# Reading a Nanobody Interface on GrpE, One Mutation at a Time

The target is the nucleotide exchange factor GrpE from Acidaminococcus.

Target sequence: MSELEGAFIQVILESWRFAKGYSKLVEKLDLLERQKYRGRYDWYLRKLREQAERAGFVLKEYDEGTVYDPGMAVKALNADEFPEGTSLVVEQMVEPIILRTDGQLVKLGTILVRGKA

Starting binder, a nanobody numbered sequentially along the chain: QVQLQESGGGLVQAGGSLRLTCALSERTSDDVLLGWFRQPPGKEREFVASLYGRSGRTHYTDSVKGRFTISRDNAENTLYLQMNSLKTEDTAVYYCAALPLNRLGPSRSLHYWGQGTQVTVSS

Predicted complex (target, then binder):
Amino acid sequence: MSELEGAFIQVILESWRFAKGYSKLVEKLDLLERQKYRGRYDWYLRKLREQAERAGFVLKEYDEGTVYDPGMAVKALNADEFPEGTSLVVEQMVEPIILRTDGQLVKLGTILVRGKA
Amino acid sequence: QVQLQESGGGLVQAGGSLRLTCALSERTSDDVLLGWFRQPPGKEREFVASLYGRSGRTHYTDSVKGRFTISRDNAENTLYLQMNSLKTEDTAVYYCAALPLNRLGPSRSLHYWGQGTQVTVSS
């Protein structure tokens, strides 16, 4: 992987993380304002994904509540905080999975997990 | 989940054309990467072409640029690979594939794969 590709991937990751932070603030707003600013969040993520596509990358995520399996293409940052044998689910994507256009894995995603209620 | 079924393979002389078709069992969201791969005799499966569902942007492996065209028909829920100016080196089993990019549903697999269709190019 070239230094330029590596730098671009880091810009994408930081931008994705910023958008997630923005989304969390938007969810605290009153209903009318929330709807207004959700559109800006959706637009921003779409544009970010478009630029990744142009550079030959795709971003993949798992939904909250997805059953966690160690064979998934993610690192679970807090999995060691749970007793062995605990059933875990995705609580939050911290970083998306990054793939090339042919589906080759470039970078594992990063998640937080929680115990299955 | 989506199932994929390829058709349109066959025997063709070098310089000829074929159009491969991939029927998807259900409409996918636009947040999908669609693609064609091929496995030549005695070799590993290799990338041929991809198409982003939302943007329509395409990518091709160098050896097929200018000769192959990936496209889709949303109304028919069908992915195509138009193959022109075929060479004996294009002989392979061709697979269509779909990689969901959105957050919908759990998935342990990155791609959904078709079962493949044989393309044989004779000299």
């Amino acid at each position: 992987m070239s230094e330029l590709e590596g730098a671009f991937i880091q810009v994408i990751l930081e931008s994705w993380r910023f958008a997630k932070g923005y989304s969390k603030l938007v969810e605290k707003l009153d209903l009318l304002e929330r709807q207004k600013y959700r559109g800006r969040y959706d637009w921003y993520l779409r544009k970010l994904r478009e630029q990744a596509e142009r550079a030959g990358f795709v971003l993949k995520e798992y939904d909250e509540g997805t059953v966690y399996d160690p064979g998934m293409a993610v690192k679970a940052l807090n999995a060691d905080e749970f007793p062995e044998g605990t059933s875990l689910v995705v609580e939050q994507m911290v970083e998306p999975i990054i793939l090339r256009t042919d589906g080759q894995l470039v970078k594992l995603g990063t998640i937080l997990v929680r115990g299955k209620a | 989940q989506v199932q994929l079924q390829e058709s349109g393979g066959g025997l063709v002389q070098a310089g000829g054309s074929l159009r491969l078709t991939c029927a998807l069992s259900e409409r996918t969201s636009d947040d999908v990467l669609l693609g064609w791969f091929r496995q030549p005799p005695g070799k590993e499966r290799e990338f041929v072409a991809s198409l982003y569902g939302r943007s329509g942007r395409t990518h091709y492996t160098d050896s097929v640029k200018g000769r192959f065209t990936i496209s889709r028909d949303n109304a028919e829920n069908t992915l195509y690979l138009q193959m022109n100016s075929l060479k004996t080196e294009d002989t392979a089993v061709y697979y269509c594939a779909a990689l969901p990019l959105n957050r919908l549903g759990p998935s342990r697999s990155l791609h959904y794969w078709g079962q493949g269709t044989q393309v044989t190019v004779s000299s």

Every structure here, and every change in binding, was computed by a structure prediction model; nothing was measured in the lab.

## Trial 1: Tyr52→Lys

A change was made to the binder in CDR2: Tyr52→Lys. The tyrosine had packed against the target's Glu53 and Val58. The predicted outcome for binding was a decline, so Tyr52 stayed.

The model could not place the variant reliably, so its new contacts cannot be read. Lysine does carry a charge opposite to that of the target's Glu53, but this was evidently not enough. A likely cost was putting a charged chain where a largely nonpolar one had rested against the target's Val58.

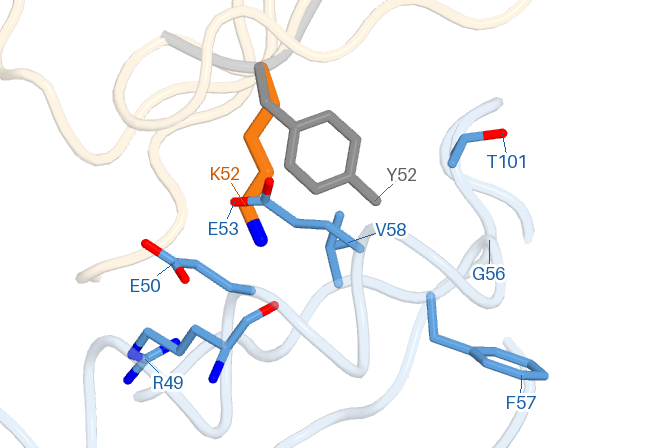
Tyr52→Lys, with the old side chain in gray, the new one in orange and target residues including Glu53 and Val58 in blue, laid onto the earlier design's pose. The close-ups each come from a single predicted structure, whose polar contacts are dashed; the text follows the consensus of the predictions, so the two can differ.

## Trial 2: Leu101→Arg and Leu104→Glu

Two CDR3 mutations came together. Leu101 had packed on the target's Val58, while Leu104 had made no steady contact with the target. Looking at Leu101→Arg with Leu104→Glu, the predicted binding verdict was unfavorable, and neither was kept.

Again the predicted arrangement was too uncertain to interpret contact by contact. Arginine is charged and larger than leucine, so it probably suited the nonpolar Val58 poorly. The share owed to Glu104 cannot be separated out.

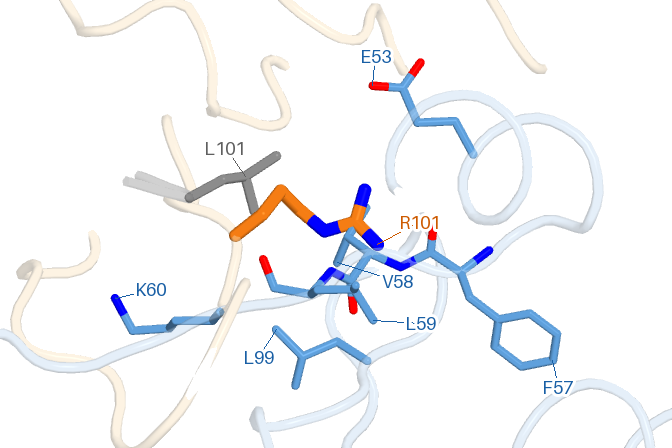
Leu101→Arg laid onto the earlier design's pose, near the target's Val58, Lys60 and Leu99.

## Trial 3: Arg57→Ile and Leu99→Ile

In CDR2, Arg57 had packed on the target's Glu53 and Arg54, placing two positive charges close together. In CDR3, the binder's Leu99 had packed on the target's own Leu99. The short version for Arg57→Ile with Leu99→Ile: likely better binding, by prediction. Both mutations were carried forward.

Ile57 packed on the target's Glu50, Glu53 and Arg54, while Ile99 touched the target's Leu99 and Gly103 only lightly. The binder's framework residue Phe47 also gained packing on Thr101 of the target. Removing the like charge beside the target's Arg54 probably helped, though the pair was not tested separately.

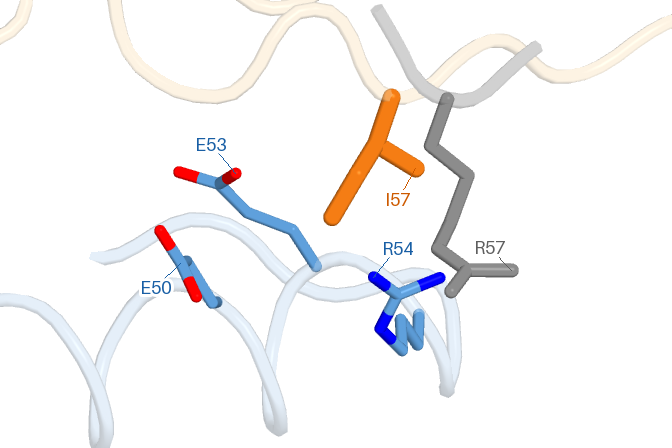
Arg57→Ile beside the target's Glu50, Glu53 and Arg54.

## Trial 4: Tyr52→Ile and His59→Asn

Another change was made to the binder, this time at two CDR2 positions: Tyr52→Ile and His59→Asn. Tyr52 still packed on the target's Glu53 and Val58. The His59 side chain hydrogen-bonded to the backbone of Glu53 and packed on Thr101, both on the target. The predicted outcome for binding was a large decline, and the best design so far was unchanged.

No trustworthy placement emerged for either new residue. Asparagine is smaller than histidine and lacks its ring, so packing on Thr101 may have suffered. That remains a guess, because the mutations were made together.

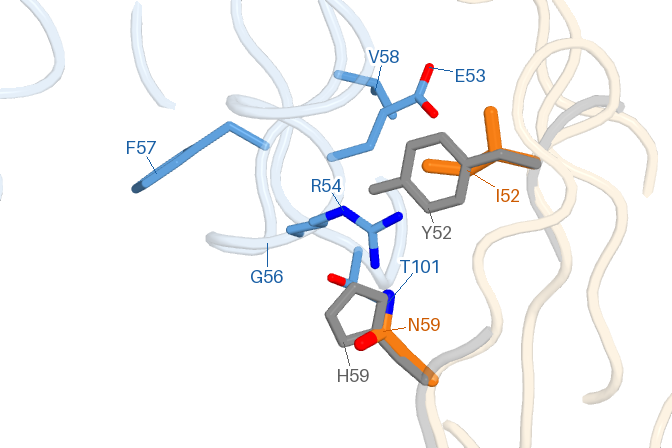
Tyr52→Ile and His59→Asn laid onto the earlier design's pose, near the target's Glu53, Val58 and Thr101.

## Trial 5: Tyr52→Val

Here position 52 in CDR2 was changed alone, from the tyrosine that packed on the target's Glu53 and Val58. Looking at Tyr52→Val, the predicted binding verdict was strongly favorable, and Val52 joined the best design so far.

Val52 packed on the target's Glu53 but no longer on Val58. Nearby, the binder's Ser50 side chain gained a hydrogen bond to the backbone of the target's Thr101. Two framework contacts disappeared: Phe37 with Asp102 and Phe47 with Thr101. Valine's smaller size may have let the neighboring residues settle better, but a simple tally of contacts does not explain so large a gain.

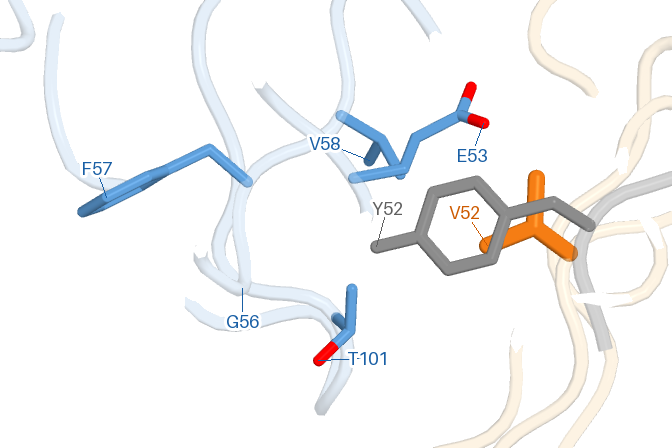
Tyr52→Val near the target's Glu53, Val58 and Thr101.

## Trial 6: Val52→Tyr and Arg103→Gly

This trial restored tyrosine at position 52 and also changed Arg103 in CDR3. Val52 had packed on the target's Glu53; Arg103 had only grazed Glu61, Tyr62 and Asp63 of the target. The short version for Val52→Tyr with Arg103→Gly: likely worse binding, by prediction. Neither was kept.

Tyr52 packed on the target's Glu53, Phe57 and Val58, with hydrogen bonds to the Phe57 backbone and to Thr101. Gly103 still made only light contact. However, the binder lost Ser50's hydrogen bond to the Thr101 backbone and a salt bridge from Arg108 to the target's Asp69. Those losses may have outweighed the bulkier tyrosine's added contacts.

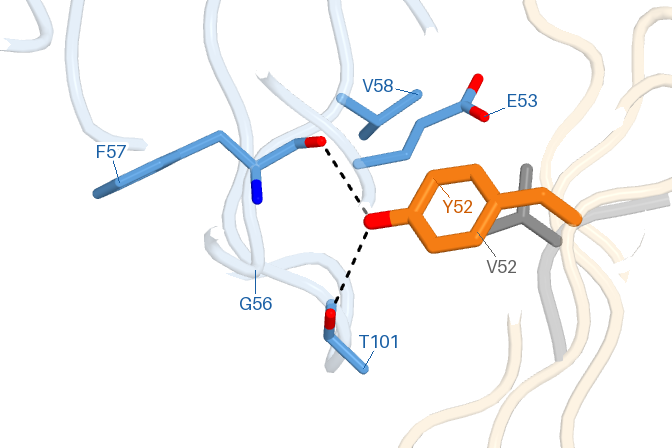
Val52→Tyr near the target's Glu53, Phe57, Val58 and Thr101.

## Trial 7: Ser55→Ala and Leu101→Phe

A change was made to the binder in two loops: Ser55→Ala in CDR2 and Leu101→Phe in CDR3. Ser55 had hydrogen-bonded to the target's Glu53, and Leu101 had packed on its Val58. The predicted outcome for binding was a large decline, so both original residues remained.

The variant's pose was not dependable enough to show what replaced those contacts. Alanine cannot make a side-chain hydrogen bond, which offers one plausible reason. Phenylalanine is nonpolar like leucine but bulkier, and its separate effect is unknown.

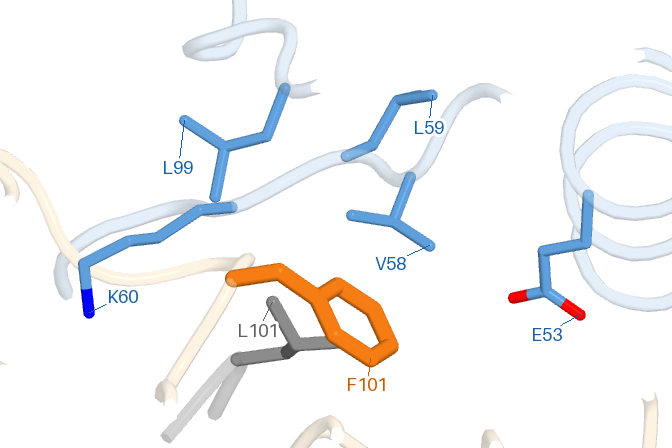
Leu101→Phe laid onto the earlier design's pose, near the target's Val58, Lys60 and Leu99.

## Trial 8: Leu33→Tyr and Val52→Asn

Leu33, in CDR1, packed on the target's Val58 and Thr101; Val52, in CDR2, packed on its Glu53. Looking at Leu33→Tyr with Val52→Asn, the predicted binding verdict was strongly unfavorable. The best design so far kept Leu33 and Val52.

The model did not settle on a clear position for the new side chains. Both substitutions brought polar groups to places held by nonpolar residues, which may have weakened the packing. The trial does not show which did more harm.

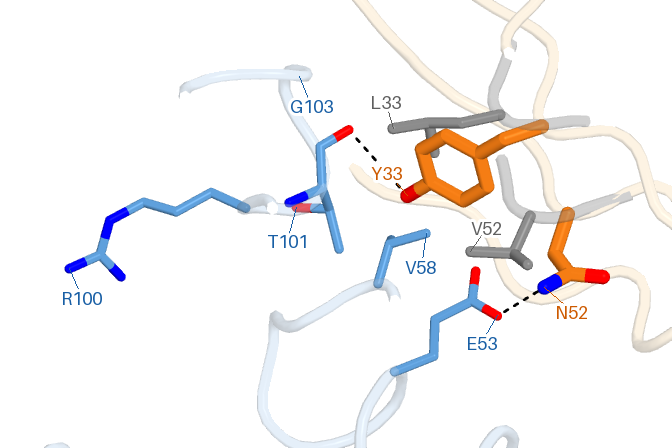
Leu33→Tyr and Val52→Asn near the target's Glu53, Val58 and Thr101.

## Trial 9: Arg103→Gly and Leu104→Val

Both mutations lay in CDR3. Arg103 grazed the target's Glu61, Tyr62 and Asp63, and Leu104 lightly touched Asp63. The short version for Arg103→Gly with Leu104→Val: likely better binding, by prediction. Both were carried forward.

The backbone of Gly103 now hydrogen-bonded to the target's Lys60 and to the backbone of Glu61. Val104 made light contact with Tyr62 and Thr66, and the binder's Leu110 gained packing on the target's Leu99. Arg108 lost its salt bridge with Asp69. Glycine's lack of a bulky side chain may have allowed the closer backbone approach, though the valine's contribution was not isolated.

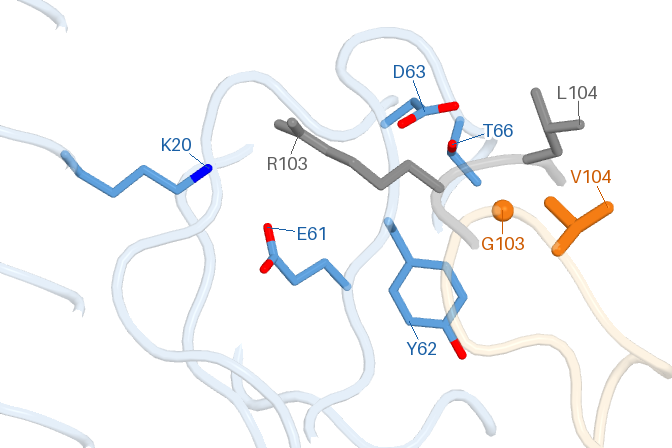
Arg103→Gly and Leu104→Val near the target's Glu61, Tyr62, Asp63 and Thr66.

## Trial 10: Ile57→Asp

A change was made to the binder at a single CDR2 position: Ile57→Asp. The isoleucine had packed on the target's Glu53 and Arg54. The predicted outcome for binding was a large decline, and Ile57 was retained.

Asp57 had no steady contact with the target. Arg108 regained its salt bridge with the target's Asp69 and Val52 packed on Val58, but Leu33's packing on Val58, Ser55's hydrogen bond to Glu53 and Gly103's backbone bond to Lys60 all vanished. Placing a negative charge near the target's Glu53, in place of a nonpolar side chain, was the likely problem.

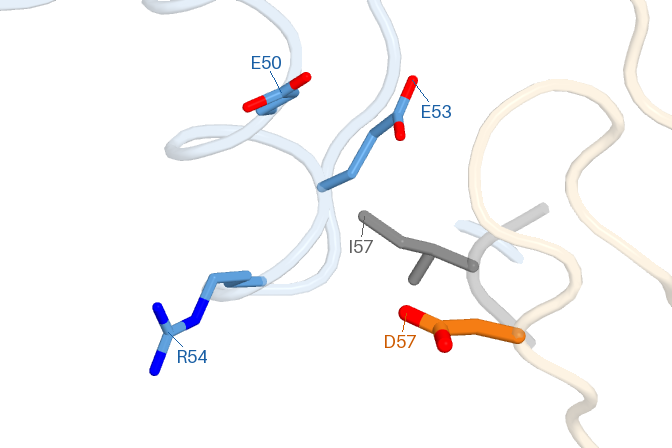
Ile57→Asp near the target's Glu50, Glu53 and Arg54.

## Trial 11: Pro100→Arg and Gly103→Arg

These CDR3 residues both used their backbones to hydrogen-bond to the target's Lys60; Gly103 also bonded to the backbone of Glu61. Looking at Pro100→Arg with Gly103→Arg, the predicted binding verdict was strongly unfavorable, and neither was kept.

Arg100 and Arg103 preserved the bonds to Lys60, but the one to Glu61 was gone. Bulk at position 103 may have disturbed that close backbone pairing. The damage cannot be divided between the two arginines.

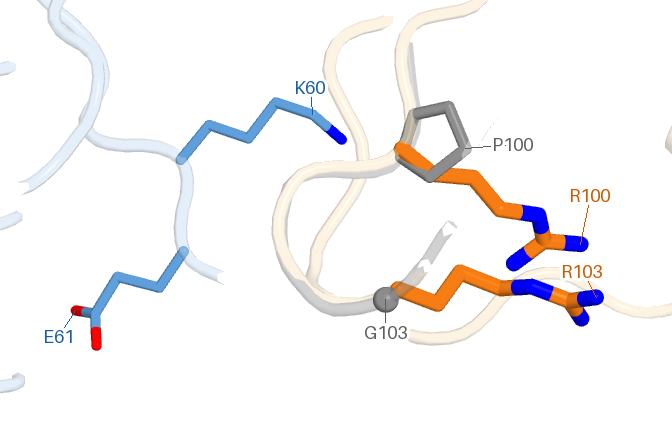
Pro100→Arg and Gly103→Arg near the target's Lys60 and Glu61.

## Trial 12: Asn102→Glu and Ser107→Pro

In CDR3, Asn102 lightly touched the target's Glu61, Tyr62 and Asp63, while Ser107 hydrogen-bonded to its Asp69. The short version for Asn102→Glu with Ser107→Pro: likely worse binding, by prediction. The best design so far kept both original residues.

Glu102 put a negative charge close to the target's Glu61 and Asp63, and Pro107 only brushed Asp69, without the hydrogen bond. Repulsion and the lost bond are both plausible causes, but the trial cannot weigh one against the other.

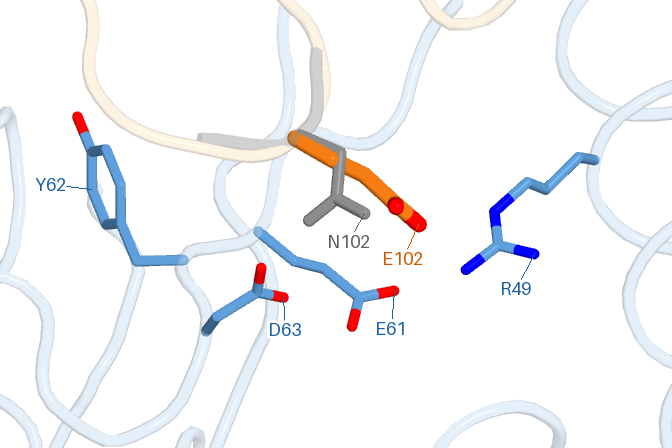
Asn102→Glu near the target's Glu61, Tyr62 and Asp63.

## Trial 13: Ile57→Leu and Ile99→Val

A change was made to the binder at two nonpolar positions: Ile57→Leu in CDR2 and Ile99→Val in CDR3. Ile57 packed on the target's Glu53 and Arg54, and Ile99 on its Leu99 and Gly103. The predicted outcome for binding was a decline, so both isoleucines stayed.

Leu57 kept the same partners. Val99 made only light contact with the target's Lys60 and Leu99, and the binder's Leu33 lost its packing on Val58. Valine's smaller size could account for the weaker contact at position 99, but the overall decline belongs to the pair.

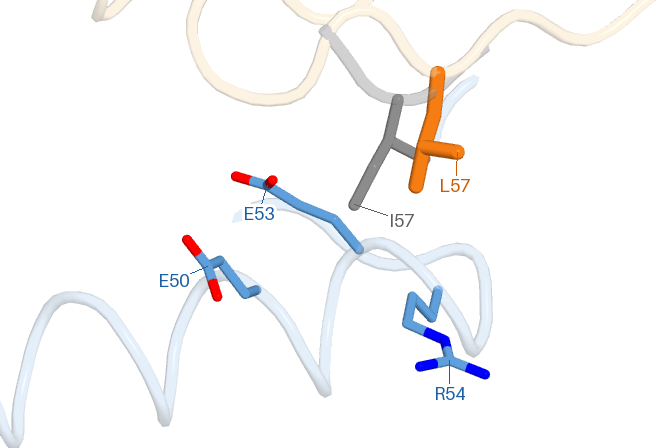
Ile57→Leu near the target's Glu50, Glu53 and Arg54.

## Trial 14: Ser50→Gln and Leu101→Asn

Ser50, in CDR2, used its side chain to hydrogen-bond to the backbone of the target's Thr101. Leu101, in CDR3, packed on Val58 and paired backbone to backbone with Glu61 of the target. Looking at Ser50→Gln with Leu101→Asn, the predicted binding verdict was strongly unfavorable, and neither was adopted.

The predicted pose was too unsure to trace individual contacts. Polar asparagine was probably a poor substitute for leucine against Val58, while the longer glutamine may not have fitted serine's place. Their effects remain entangled.

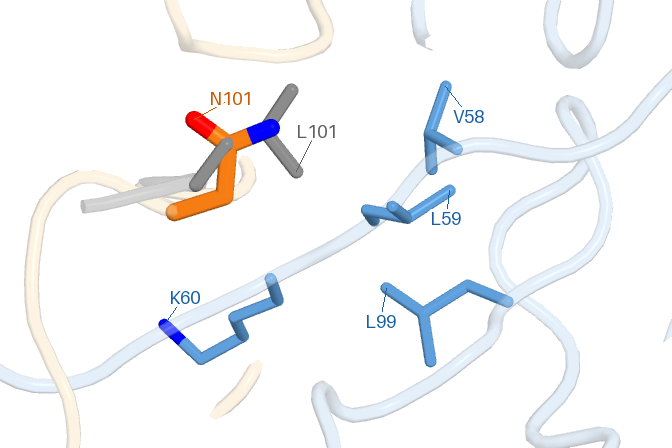
Leu101→Asn laid onto the earlier design's pose, near the target's Val58, Lys60 and Leu99.

## Trial 15: Arg108→Thr

Arg108, in CDR3, packed on the target's Gly71. The short version for Arg108→Thr: likely no change in binding, by prediction. The best design so far kept Arg108.

Thr108 made no steady contact with the target. The arginine's packing on Gly71 therefore seems to have contributed little in this design.

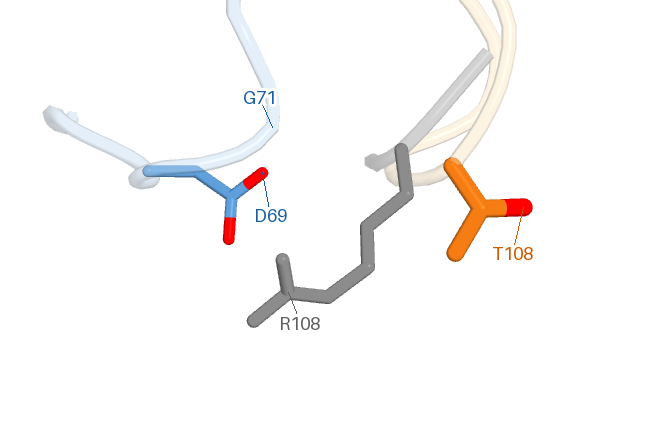
Arg108→Thr near the target's Asp69 and Gly71.

## Trial 16: Val52→Tyr and Leu101→Ile

A change was made to the binder in CDR2 and CDR3: Val52→Tyr and Leu101→Ile. Val52 packed on the target's Glu53; Leu101 packed on Val58 and paired with the Glu61 backbone. The predicted outcome for binding was a large decline, and neither mutation was kept.

Tyr52 touched more of the target, packing on Glu53, Phe57, Val58 and Thr101 and hydrogen-bonding to Thr101 and the Phe57 backbone. Ile101 retained leucine's contacts. Ser50 now bonded to Thr101 itself rather than to its backbone. The contacts do not explain the decline; tyrosine's bulk may have strained the fit.

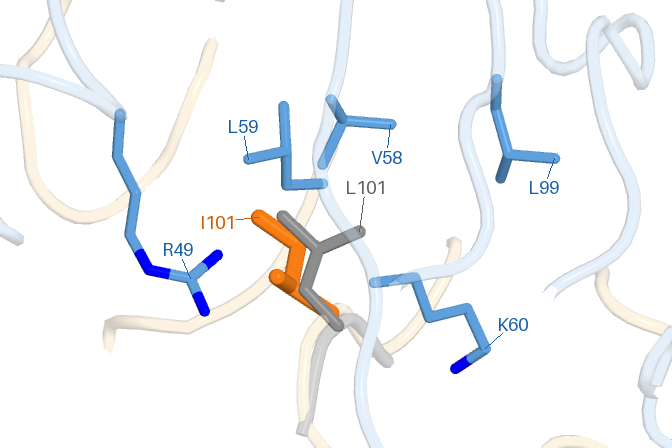
Leu101→Ile near the target's Val58, Lys60 and Leu99.

## Trial 17: Gly103→Asp

Gly103, in CDR3, hydrogen-bonded through its backbone to the target's Lys60 and to the backbone of Glu61. Looking at Gly103→Asp, the predicted binding verdict was strongly unfavorable, and Gly103 was retained.

The binder's pose shifted. Asp103 only grazed Lys60 and Glu61, both backbone bonds disappeared, and Leu110 lost its packing on the target's Leu99. Even a modest side chain probably interfered with the close approach that glycine allowed.

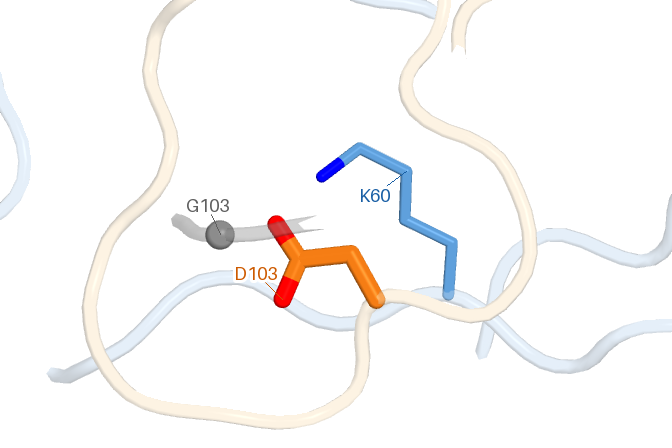
Gly103→Asp near the target's Lys60, with the old binder laid onto the new pose.

## The final design

The overall best design was the one reached in trial 9. It carries Tyr52→Val, Arg57→Ile, Leu99→Ile, Arg103→Gly and Leu104→Val, and its predicted binding is far better than that of the start.

Final binder sequence: QVQLQESGGGLVQAGGSLRLTCALSERTSDDVLLGWFRQPPGKEREFVASLVGRSGITHYTDSVKGRFTISRDNAENTLYLQMNSLKTEDTAVYYCAAIPLNGVGPSRSLHYWGQGTQVTVSS

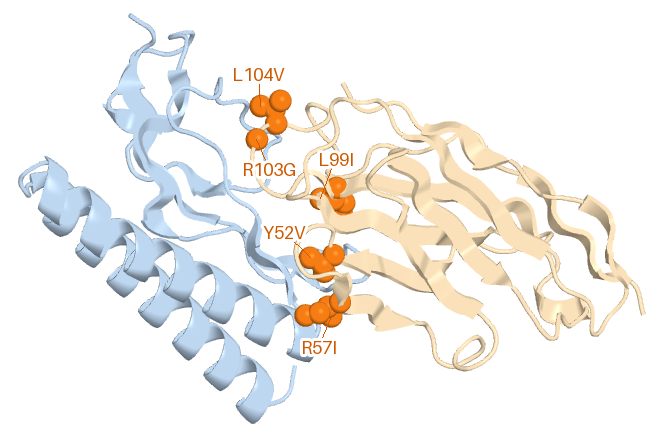
The whole final complex, with the target in pale blue, the binder in pale orange and the side chains that differ from the start as orange spheres.

## What this target wants from a binder

The predictions favor a nonpolar CDR2 surface against the target's Glu53 and Arg54. At position 52, compact valine was clearly preferred to tyrosine when tested alone, and tyrosine's extra contacts did not rescue it in two later pairs. At position 57, isoleucine is favored and aspartate should be avoided. Leucine there is less certain, having been tried only in a pair.

In CDR3, the predictions favor leucine at 101, against the target's Val58, and glycine at 103, where the backbone meets Lys60 and Glu61. Every replacement of Leu101 did worse, though always alongside another mutation. Aspartate at 103 was harmful by itself. Isoleucine at 99 suits the target's Leu99, with valine a doubtful substitute.

Small polar contacts also appear worth preserving: Ser50 to the Thr101 backbone, Ser55 to Glu53 and Ser107 to Asp69. Leu33 and His59 add packing on Thr101. Each of these five was changed only in a pair, so its individual importance is unproven. Added negative charge near the target's Glu61 and Asp63 is best avoided, with the same caution. Position 108 looks more tolerant, since losing its arginine made no predicted difference.

The broader lesson is that more contacts need not mean better predicted binding: fit, charge and the arrangement of neighboring residues matter too.